# Fitting a Minibinder to the Strand Edge of a Thioesterase

An exposed β-strand offers hydrogen bonds that almost any other strand could satisfy. A selective binder must pair with that backbone while also fitting the neighbouring side chains, here a mixture of hydroxyl groups, proline rings and small hydrophobic surfaces. The target is a thioesterase from Actinomycetota, and the binder is a 67-residue miniprotein. All structures and binding effects are computed rather than measured, and may be mistaken.

Target sequence: MTGPAAGDTHSYETEVTADMAPPHLPVVVLSTPSMIMLMEMASLRAVQDSVGDGNTTVGTHVDVAHRAAALEGEPLTVTSTVTEVDGRRIVFAVKVVSGGKTIGEGRHERFVVPDRFGD

Starting binder: RIYLLRIKFVSEIFGRTVRALVDIYITDEGRVRARLTVIVEVDGEVEEVEVPNITFEEAMNMLFYYI

In silico complex, binder last:
């Protein structure tokens, strides 16, 4: 069995960089869209090896809360855990923390689809 | 109308509440489009913006501006 399963998890570390910040603020702070992108990448990586050759996943739903600011240079740990698998639909719990502070958390869904580039 | 992706979030940093919804969909003409809704609350004052029928890139750029 090589399919995705509840409990499958990926974690990675990065840090807040200037390109992750909203352009309208005077300080470099992790923007919500950038936080969501980090969460999506962790989720993709959590299941990519288990969805089979010639397949990938695409994001279909994001429902998250951005709880705290993370400033330029702050370390980020991004974690995604599969909580449910329903056919081609995969549900994830996502979380971003910095030094024990929860930056954001929530729920993400992805769908298994053919990978045109893996033809 | 066929919906491809829904992004929903709430952000409570910097003393304000920003709620956002981005729906990505296919129009009747077969084009991929977005609808952005942003509700910002600061000190009890509420502003709501809804921008339909824009590109995904336009929606993401506007989100970066607001948050």
């Amino acid at each position: 069995m090589t399919g995705p399963a509840a409990g499958d998890t990926h974690s990675y570390e990065t840090e807040v960089t200037a390109d992750m910040a909203p352009p309208h603020l005077p300080v470099v702070v992790l923007s919500t869209p950038s936080m969501i992108m980090l969460m999506e990448m962790a989720s993709l990586r959590a299941v990519q090896d288990s969805v089979g050759d010639g397949n990938t996943t695409v994001g279909t739903h994001v429902d998250v809360a951005h709880r705290a600011a993370a400033l330029e240079g702050e370390p980020l740990t991004v974690t995604s855990t599969v909580t449910e698998v329903d056919g081609r639909r995969i549900v994830f719990a996502v979380k971003v923390v910095s030094g024990g502070k929860t930056i954001g958390e929530g729920r993400h869904e992805r769908f298994v689809v053919p990978d045109r580039f893996g033809d | 109308r066929i919906y491809l992706l829904r992004i929903k979030f709430v952000s409570e940093i910097f003393g304000r509440t920003v709620r956002a919804l981005v729906d990505i969909y296919i129009t009747d003409e077969g084009r991929v489009r977005a609808r952005l809704t942003v509700i910002v609350e600061v000190d009890g004052e509420v502003e709501e913006v809804e921008v339909p029928n824009i590109t995904f890139e336009e929606a993401m750029n506007m989100l970066f501006y607001y948050i």

The binder's first strand runs along the target's edge, where binder Arg6, Lys8, Val10 and Glu12 form a ladder of backbone hydrogen bonds with target Thr60, Val62, Val64 and His66. The binder's helix lies against target Pro22, Pro23, His24, Ser31 and Pro33. Each round makes substitutions in the current lead, the best binder so far, and is judged against it.

## Round 1: Phe9Tyr and Phe64Glu

All told, the Phe9Tyr and Phe64Glu variant is predicted to bind more strongly, and it becomes the current lead. On the first strand, Tyr9 covers target Thr32, Ile36 and Val64, as phenylalanine does. In the helix, Glu64 gives up contact with target Pro22 and Pro23, keeps Pro33, and hydrogen-bonds to Ser31. A polar partner may suit that serine hydroxyl better than a phenyl ring, although neither substitution is tested alone.

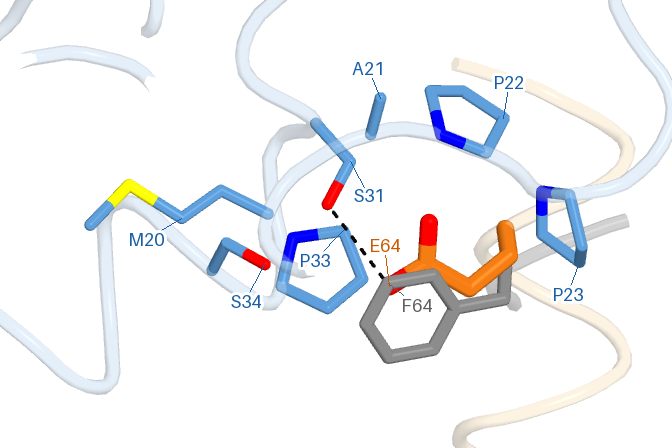
Phe64Glu, with the old side chain in gray, the new one in orange, and target residues including Pro22, Pro23, Ser31 and Pro33 in blue. The close-ups each come from a single predicted structure, whose polar contacts are dashed; the discussion ignores those that don't recur across predictions.

## Round 2: Leu5Gln

With Leu5Gln present, the binder's modelled hold stays about the same. This first-strand position still rests on target Thr60 and now hydrogen-bonds to the backbone of Gly59, while binder Lys8 loses contact with target Asp63. The new bond may only repay the cost of displacing water. Leu5 stays.

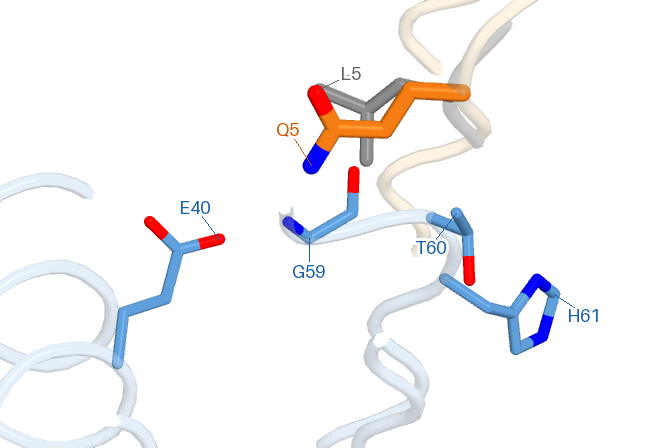
Leu5Gln beside target Glu40, Gly59, Thr60 and His61.

## Round 3: Tyr9Thr and Phe14Glu

Grafting Tyr9Thr and Phe14Glu onto the current lead loosens its predicted grip. The short Thr9 reaches target Thr32 but not Ile36 or Val64. In the following loop, Phe14 lies against target Val29 and Ala69, whereas glutamate finds no lasting partner. Lost hydrophobic contact at either position could explain the decline, and neither substitution is kept.

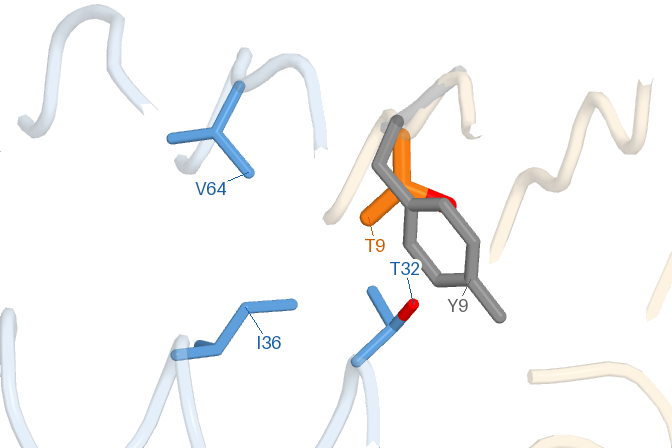
Tyr9Thr with target Thr32, Ile36 and Val64.

## Round 4: Arg6Val and Met60Arg

Arg6Val with Met60Arg is expected to weaken the complex greatly. In the current lead, Arg6 pairs with the target strand and lies against His61, while Met60 in the helix touches target Pro33. The variant cannot be placed reliably on the target, so there are no new contacts to explain the loss. The pair is dropped.

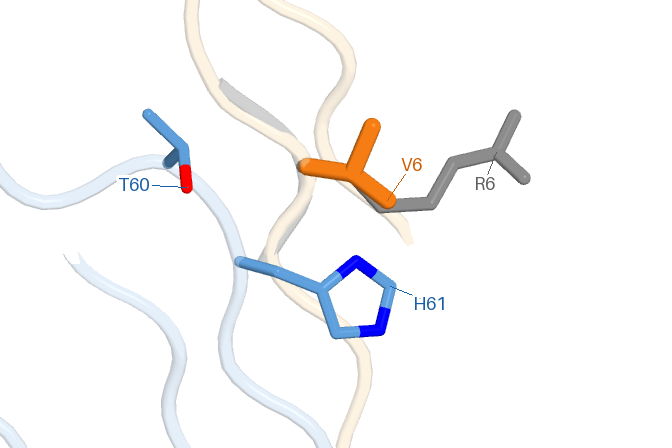
Arg6Val near target Thr60 and His61.

## Round 5: Tyr3Leu and Ile13Leu

Overall, the Tyr3Leu and Ile13Leu variant is computed to bind more strongly, and both first-strand substitutions are carried forward. Position 3 has no persistent target contact before or after, and Leu13 meets target His66 and Ala68 just as isoleucine does. Moving the side-chain branch away from the backbone might improve the fit, but the contacts do not reveal the cause.

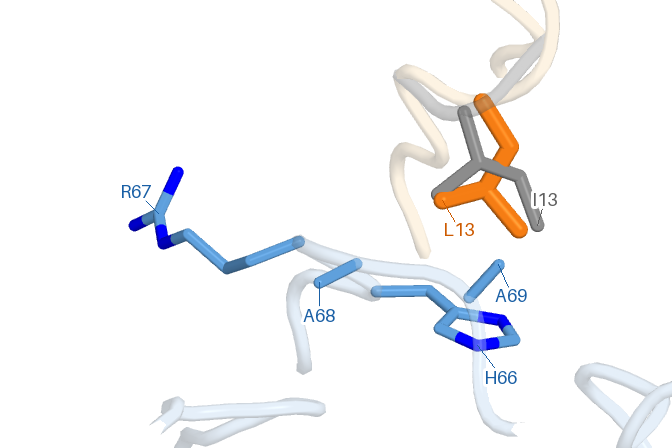
Ile13Leu alongside target His66, Arg67, Ala68 and Ala69.

## Round 6: Val10Tyr and Ile67Ser

Once Val10Tyr and Ile67Ser are present, the binder's hold is predicted to loosen. Tyr10 keeps its backbone bonds but loses valine's contact with target Ala65. At the binder's C-terminus, Ser67 exchanges contact with target Pro22 and Val29 for hydrogen bonds to Thr32. Binder Tyr9 and Met60 also part from target Ile36 and Pro33, respectively. The polar gains apparently fail to cover the nonpolar losses, and the current lead stands.

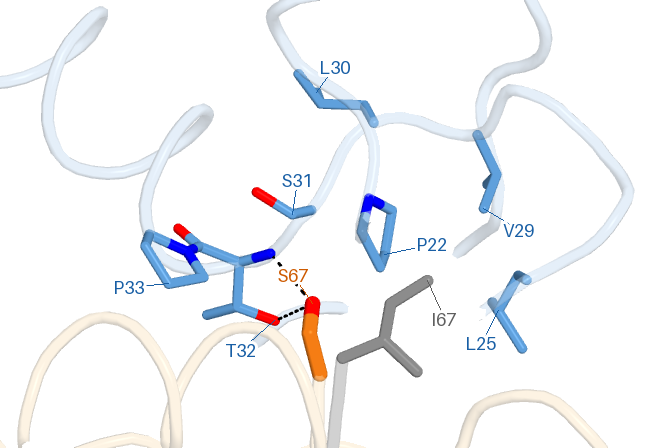
Ile67Ser among target Pro22, Val29, Ser31 and Thr32.

## Round 7: Leu13Met and Glu64Tyr

Adding Leu13Met and Glu64Tyr to the current lead weakens its modelled grip. Met13 extends its reach to target Arg67 and Ala69. Tyr64 adds contact with target Pro23 and hydrogen-bonds to Ser34 instead of Ser31. However, binder Glu12 loses its backbone bond to target His66, and binder Tyr9 leaves target Ile36. The longer side chains may disturb the strand pairing, and both are set aside.

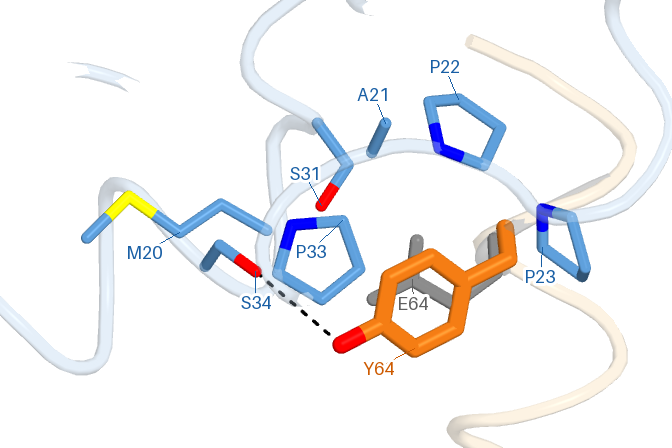
Glu64Tyr with target Pro23, Ser31, Pro33 and Ser34.

## Round 8: Val10Tyr and Met60Ile

Note that Val10Tyr with Met60Ile is expected to weaken the complex. Tyr10 again loses target Ala65, and Ile60 only grazes Pro33. Binder Tyr9 and Phe14 lose target Ile36 and Ala69, respectively, although binder Lys8 gains a salt bridge to target Asp63. The repeated decline casts suspicion on Tyr10 without isolating it. Neither substitution is retained.

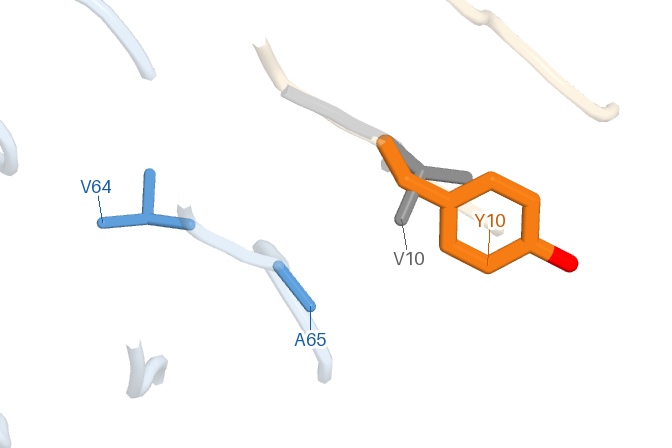
Val10Tyr beside target Val64 and Ala65.

## Round 9: Leu5Tyr and Tyr9Leu

On balance, the Leu5Tyr and Tyr9Leu variant is predicted to bind about as well as the current lead, which stays. Tyr5 spreads along target Gly59 to Val62 and hydrogen-bonds to Glu40, while Leu9 retains only target Thr32. Elsewhere, binder Glu12 gains a salt bridge to target Arg67, and binder Phe14 loses target Val29 and Ala69. Gains and losses plausibly cancel.

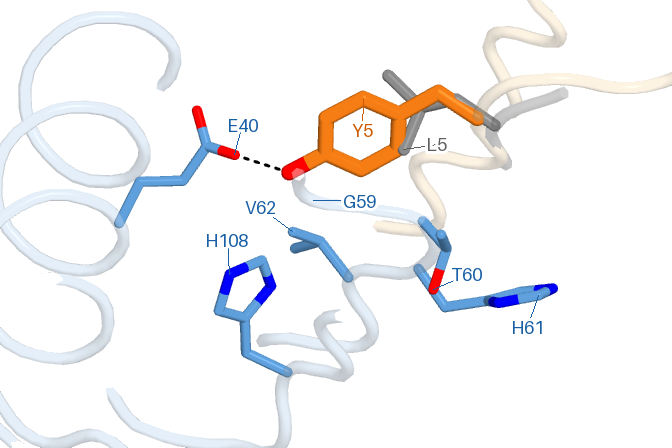
Leu5Tyr near target Glu40, Gly59, Thr60, His61 and Val62.

## Round 10: Leu4Ser and Ser11Trp

With Leu4Ser and Ser11Trp in place, the computed hold loosens sharply, and the pair is discarded. In the current lead's first strand, Leu4 only brushes target Gly59 and Thr60, and Ser11 sits lightly against target Thr32 and His66. The variant has no dependable bound arrangement. Tryptophan may be too large for the space, or serine at position 4 may destabilize the strand, but both ideas are conjecture.

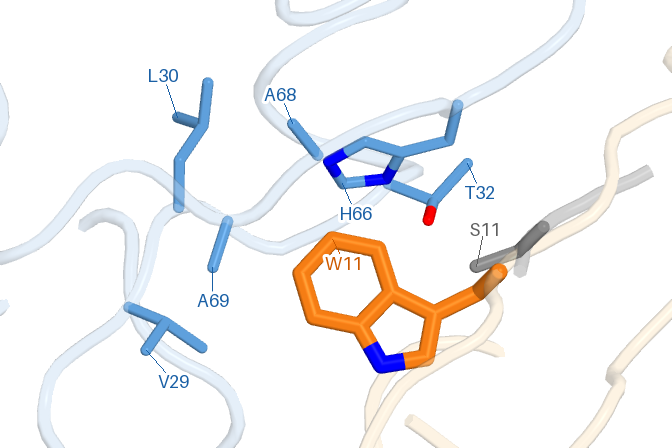
Ser11Trp among target Val29, Thr32, His66 and Ala68.

## Round 11: Arg35Asp

Grafting Arg35Asp onto the current lead leaves its predicted grip essentially unchanged. Position 35 lies on the binder's third strand, where neither residue engages the target steadily, which probably explains why a charge reversal is tolerated. Binder Leu5 picks up target His61 without evident benefit. Arg35 remains.

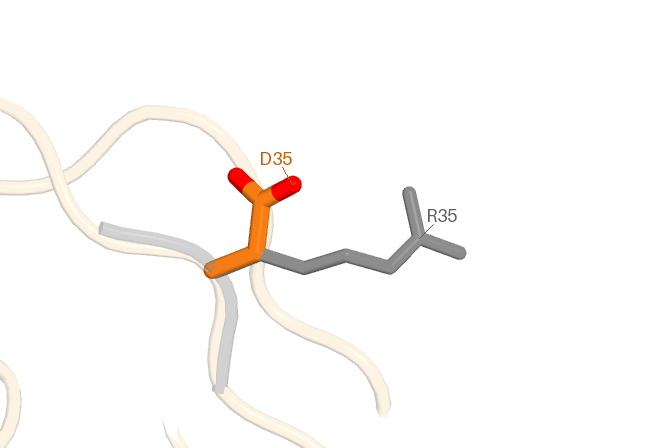
Arg35Asp, with no target residue close enough to be drawn.

## Round 12: Arg6Tyr and Val10Met

Together, Arg6Tyr and Val10Met are expected to weaken the complex. The binder adopts a different pose, in which neither position pairs with the target strand. Tyr6 instead meets target Pro26, and Met10 meets target Leu71. Side chains thus appear to influence whether the backbone ladder forms. The current lead is kept.

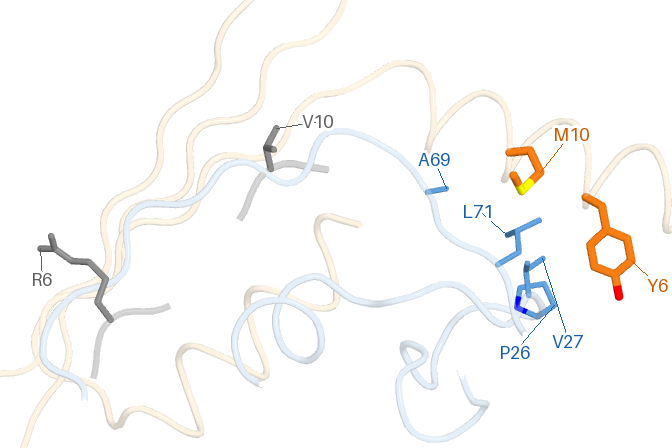
Val10Met and Arg6Tyr, with the old binder laid onto the new pose, near target Pro26, Val27, Ala69 and Leu71.

## Round 13: Arg6Lys and Leu13Ile

All told, the Arg6Lys and Leu13Ile variant is modelled to bind more weakly, and it is not adopted. Lys6 preserves the backbone bonds and the contact with target His61, and Ile13 still meets target His66 and Ala68, so the contacts offer no explanation. A preference for leucine at position 13 would agree with round 5, though each comparison includes another substitution.

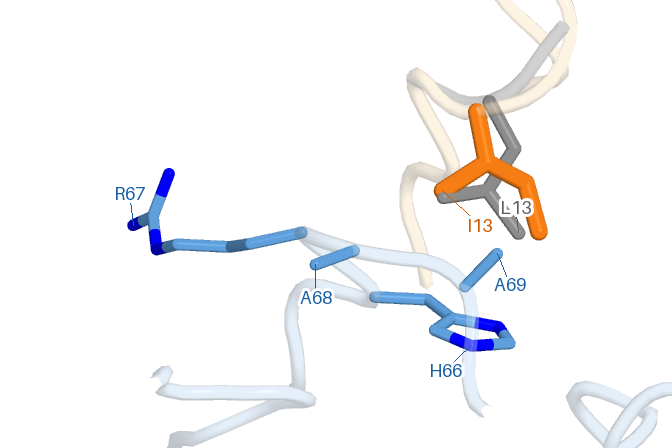
Leu13Ile alongside target His66, Arg67, Ala68 and Ala69.

## Round 14: Leu63His

When Leu63His is present, the binder's hold is predicted to loosen. This helix position makes fuller contact with target Pro33 as histidine, and binder Glu12 gains a salt bridge to target Arg67. Yet binder Tyr9, Phe14 and Ile67 lose target Ile36, Ala69 and Pro22, respectively. The polar ring may shift the binder enough to spoil packing elsewhere. Leu63 stays.

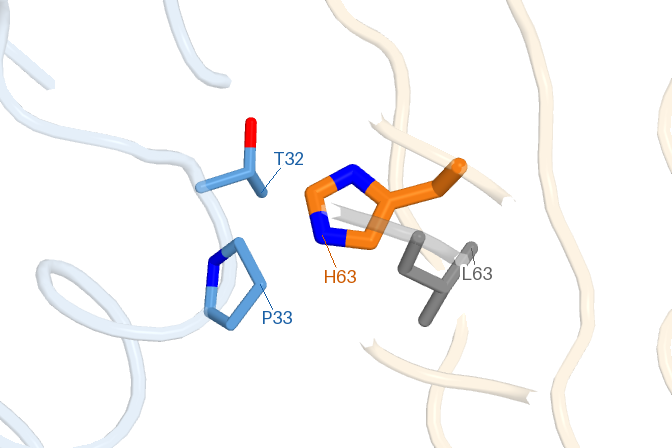
Leu63His beside target Thr32 and Pro33.

## Round 15: Val10Leu and Glu64Asp

Introducing Val10Leu and Glu64Asp into the current lead slackens its computed grip. Leu10 keeps valine's contacts, but Asp64 touches target Pro23 in place of Pro33 and loses the hydrogen bond to Ser31. Binder Met60 also leaves target Pro33. Aspartate, one methylene shorter than glutamate, may be unable to reach the serine, although Leu10 could share the blame. Both are rejected.

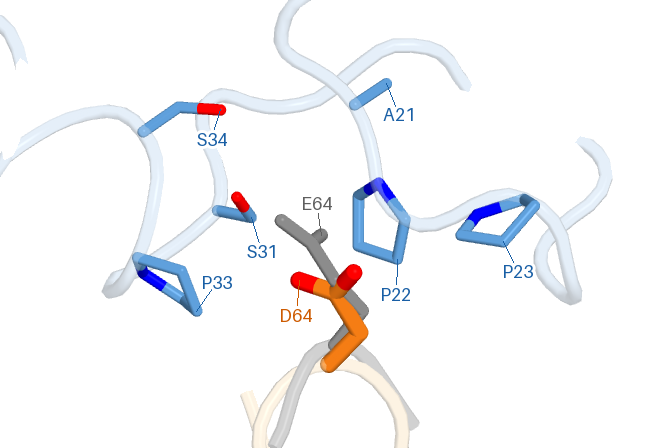
Glu64Asp with target Pro23, Ser31 and Pro33.

## Round 16: Ile24Lys

Ile24Lys is expected to strengthen the complex greatly, and it joins the current lead. Neither residue at this second-strand position makes sustained contact with the target. The only new contact, between binder Tyr65 and target Pro23, hardly accounts for so large a change. An indirect effect on the binder's shape or charge distribution is possible.

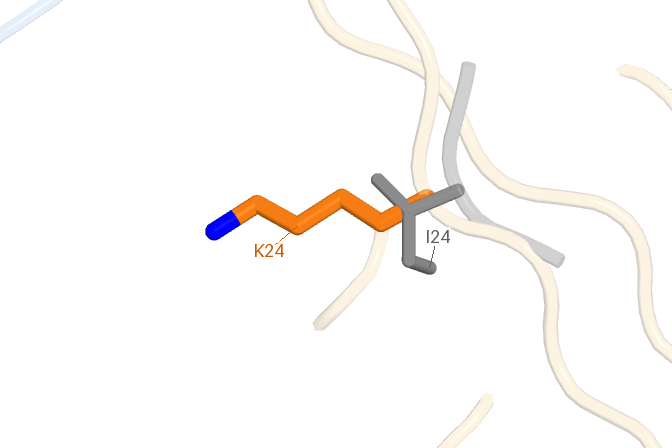
Ile24Lys, with no target residue near enough to appear.

## Round 17: Tyr9Phe and Phe56Tyr

Taken as a whole, the Tyr9Phe and Phe56Tyr variant is predicted to bind more weakly. Phe9 keeps target Thr32 and Val64 but loses Ile36, and binder Tyr65 parts from target Pro23. Helix position 56 has no stable target contact with either ring. The hydroxyl of Tyr9 may help seat its ring, but an indirect effect of Tyr56 cannot be excluded. The current lead stands.

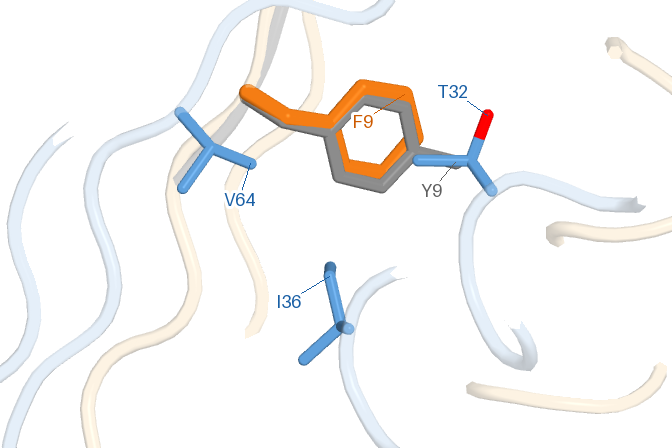
Tyr9Phe with target Thr32, Ile36 and Val64.

## Round 18: Tyr9Asn and Ile67Lys

With Tyr9Asn and Ile67Lys present, the modelled hold loosens drastically. The binder settles into another pose, where Asn9 leaves target Thr32, Ile36 and Val64 and merely skims Leu25. Position 67 trades its packing against target Pro22, Ser31 and Thr32 for His66, Ala68 and a backbone bond to Thr32. Removing nonpolar surface at these positions probably undermines the original placement. Neither substitution is kept.

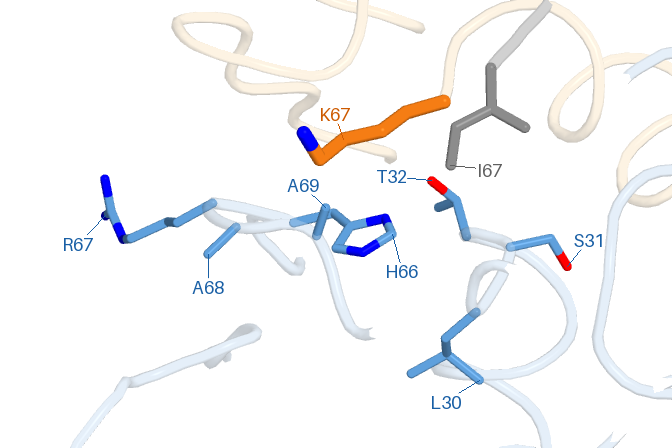
Ile67Lys near target Ser31, Thr32, His66 and Ala68.

## What the Target Asks of a Binder

The best design of the series is that of round 16. It carries Tyr3Leu, Phe9Tyr, Ile13Leu, Ile24Lys and Phe64Glu, and is predicted to bind far more strongly than the starting binder.

Final binder: RILLLRIKYVSELFGRTVRALVDKYITDEGRVRARLTVIVEVDGEVEEVEVPNITFEEAMNMLEYYI

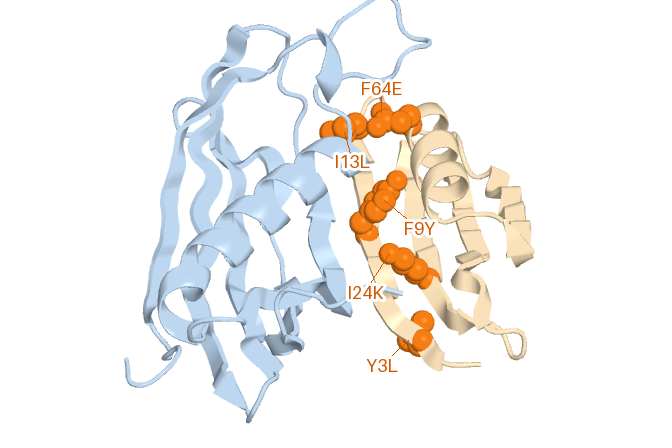
The final complex, with the target in pale blue, the binder in pale orange, and side chains that differ from the start as orange spheres.

The predictions favor a strand that pairs with target Thr60 to His66 through the backbone of binder positions 6, 8, 10 and 12. Its preferred side chains are arginine at 6 against target His61, tyrosine at 9 across Thr32, Ile36 and Val64, a compact valine at 10 over Ala65, and leucine at 13 against His66 and Ala68.

Around that strand, they favor nonpolar cover: binder Phe14 on target Val29 and Ala69, binder Met60 on target Pro33, and binder Ile67 on target Pro22, Ser31 and Thr32. Binder Glu64 supplies an acceptor long enough to reach target Ser31, while binder Tyr65 rests on target Pro23 and His24. Most of these preferences come from paired substitutions and remain tentative. Lysine at binder position 24 has a large predicted benefit on its own, despite lying outside the interface.

Positions 5 and 35 tolerate the changes tried. The predictions argue against histidine at 63 and, less certainly, against greater bulk at 10 or 11, small polar residues at 9, and polar or charged replacements at 14, 60 and 67. An added hydrogen bond or salt bridge is generally a poor reason to give up existing nonpolar packing at this site.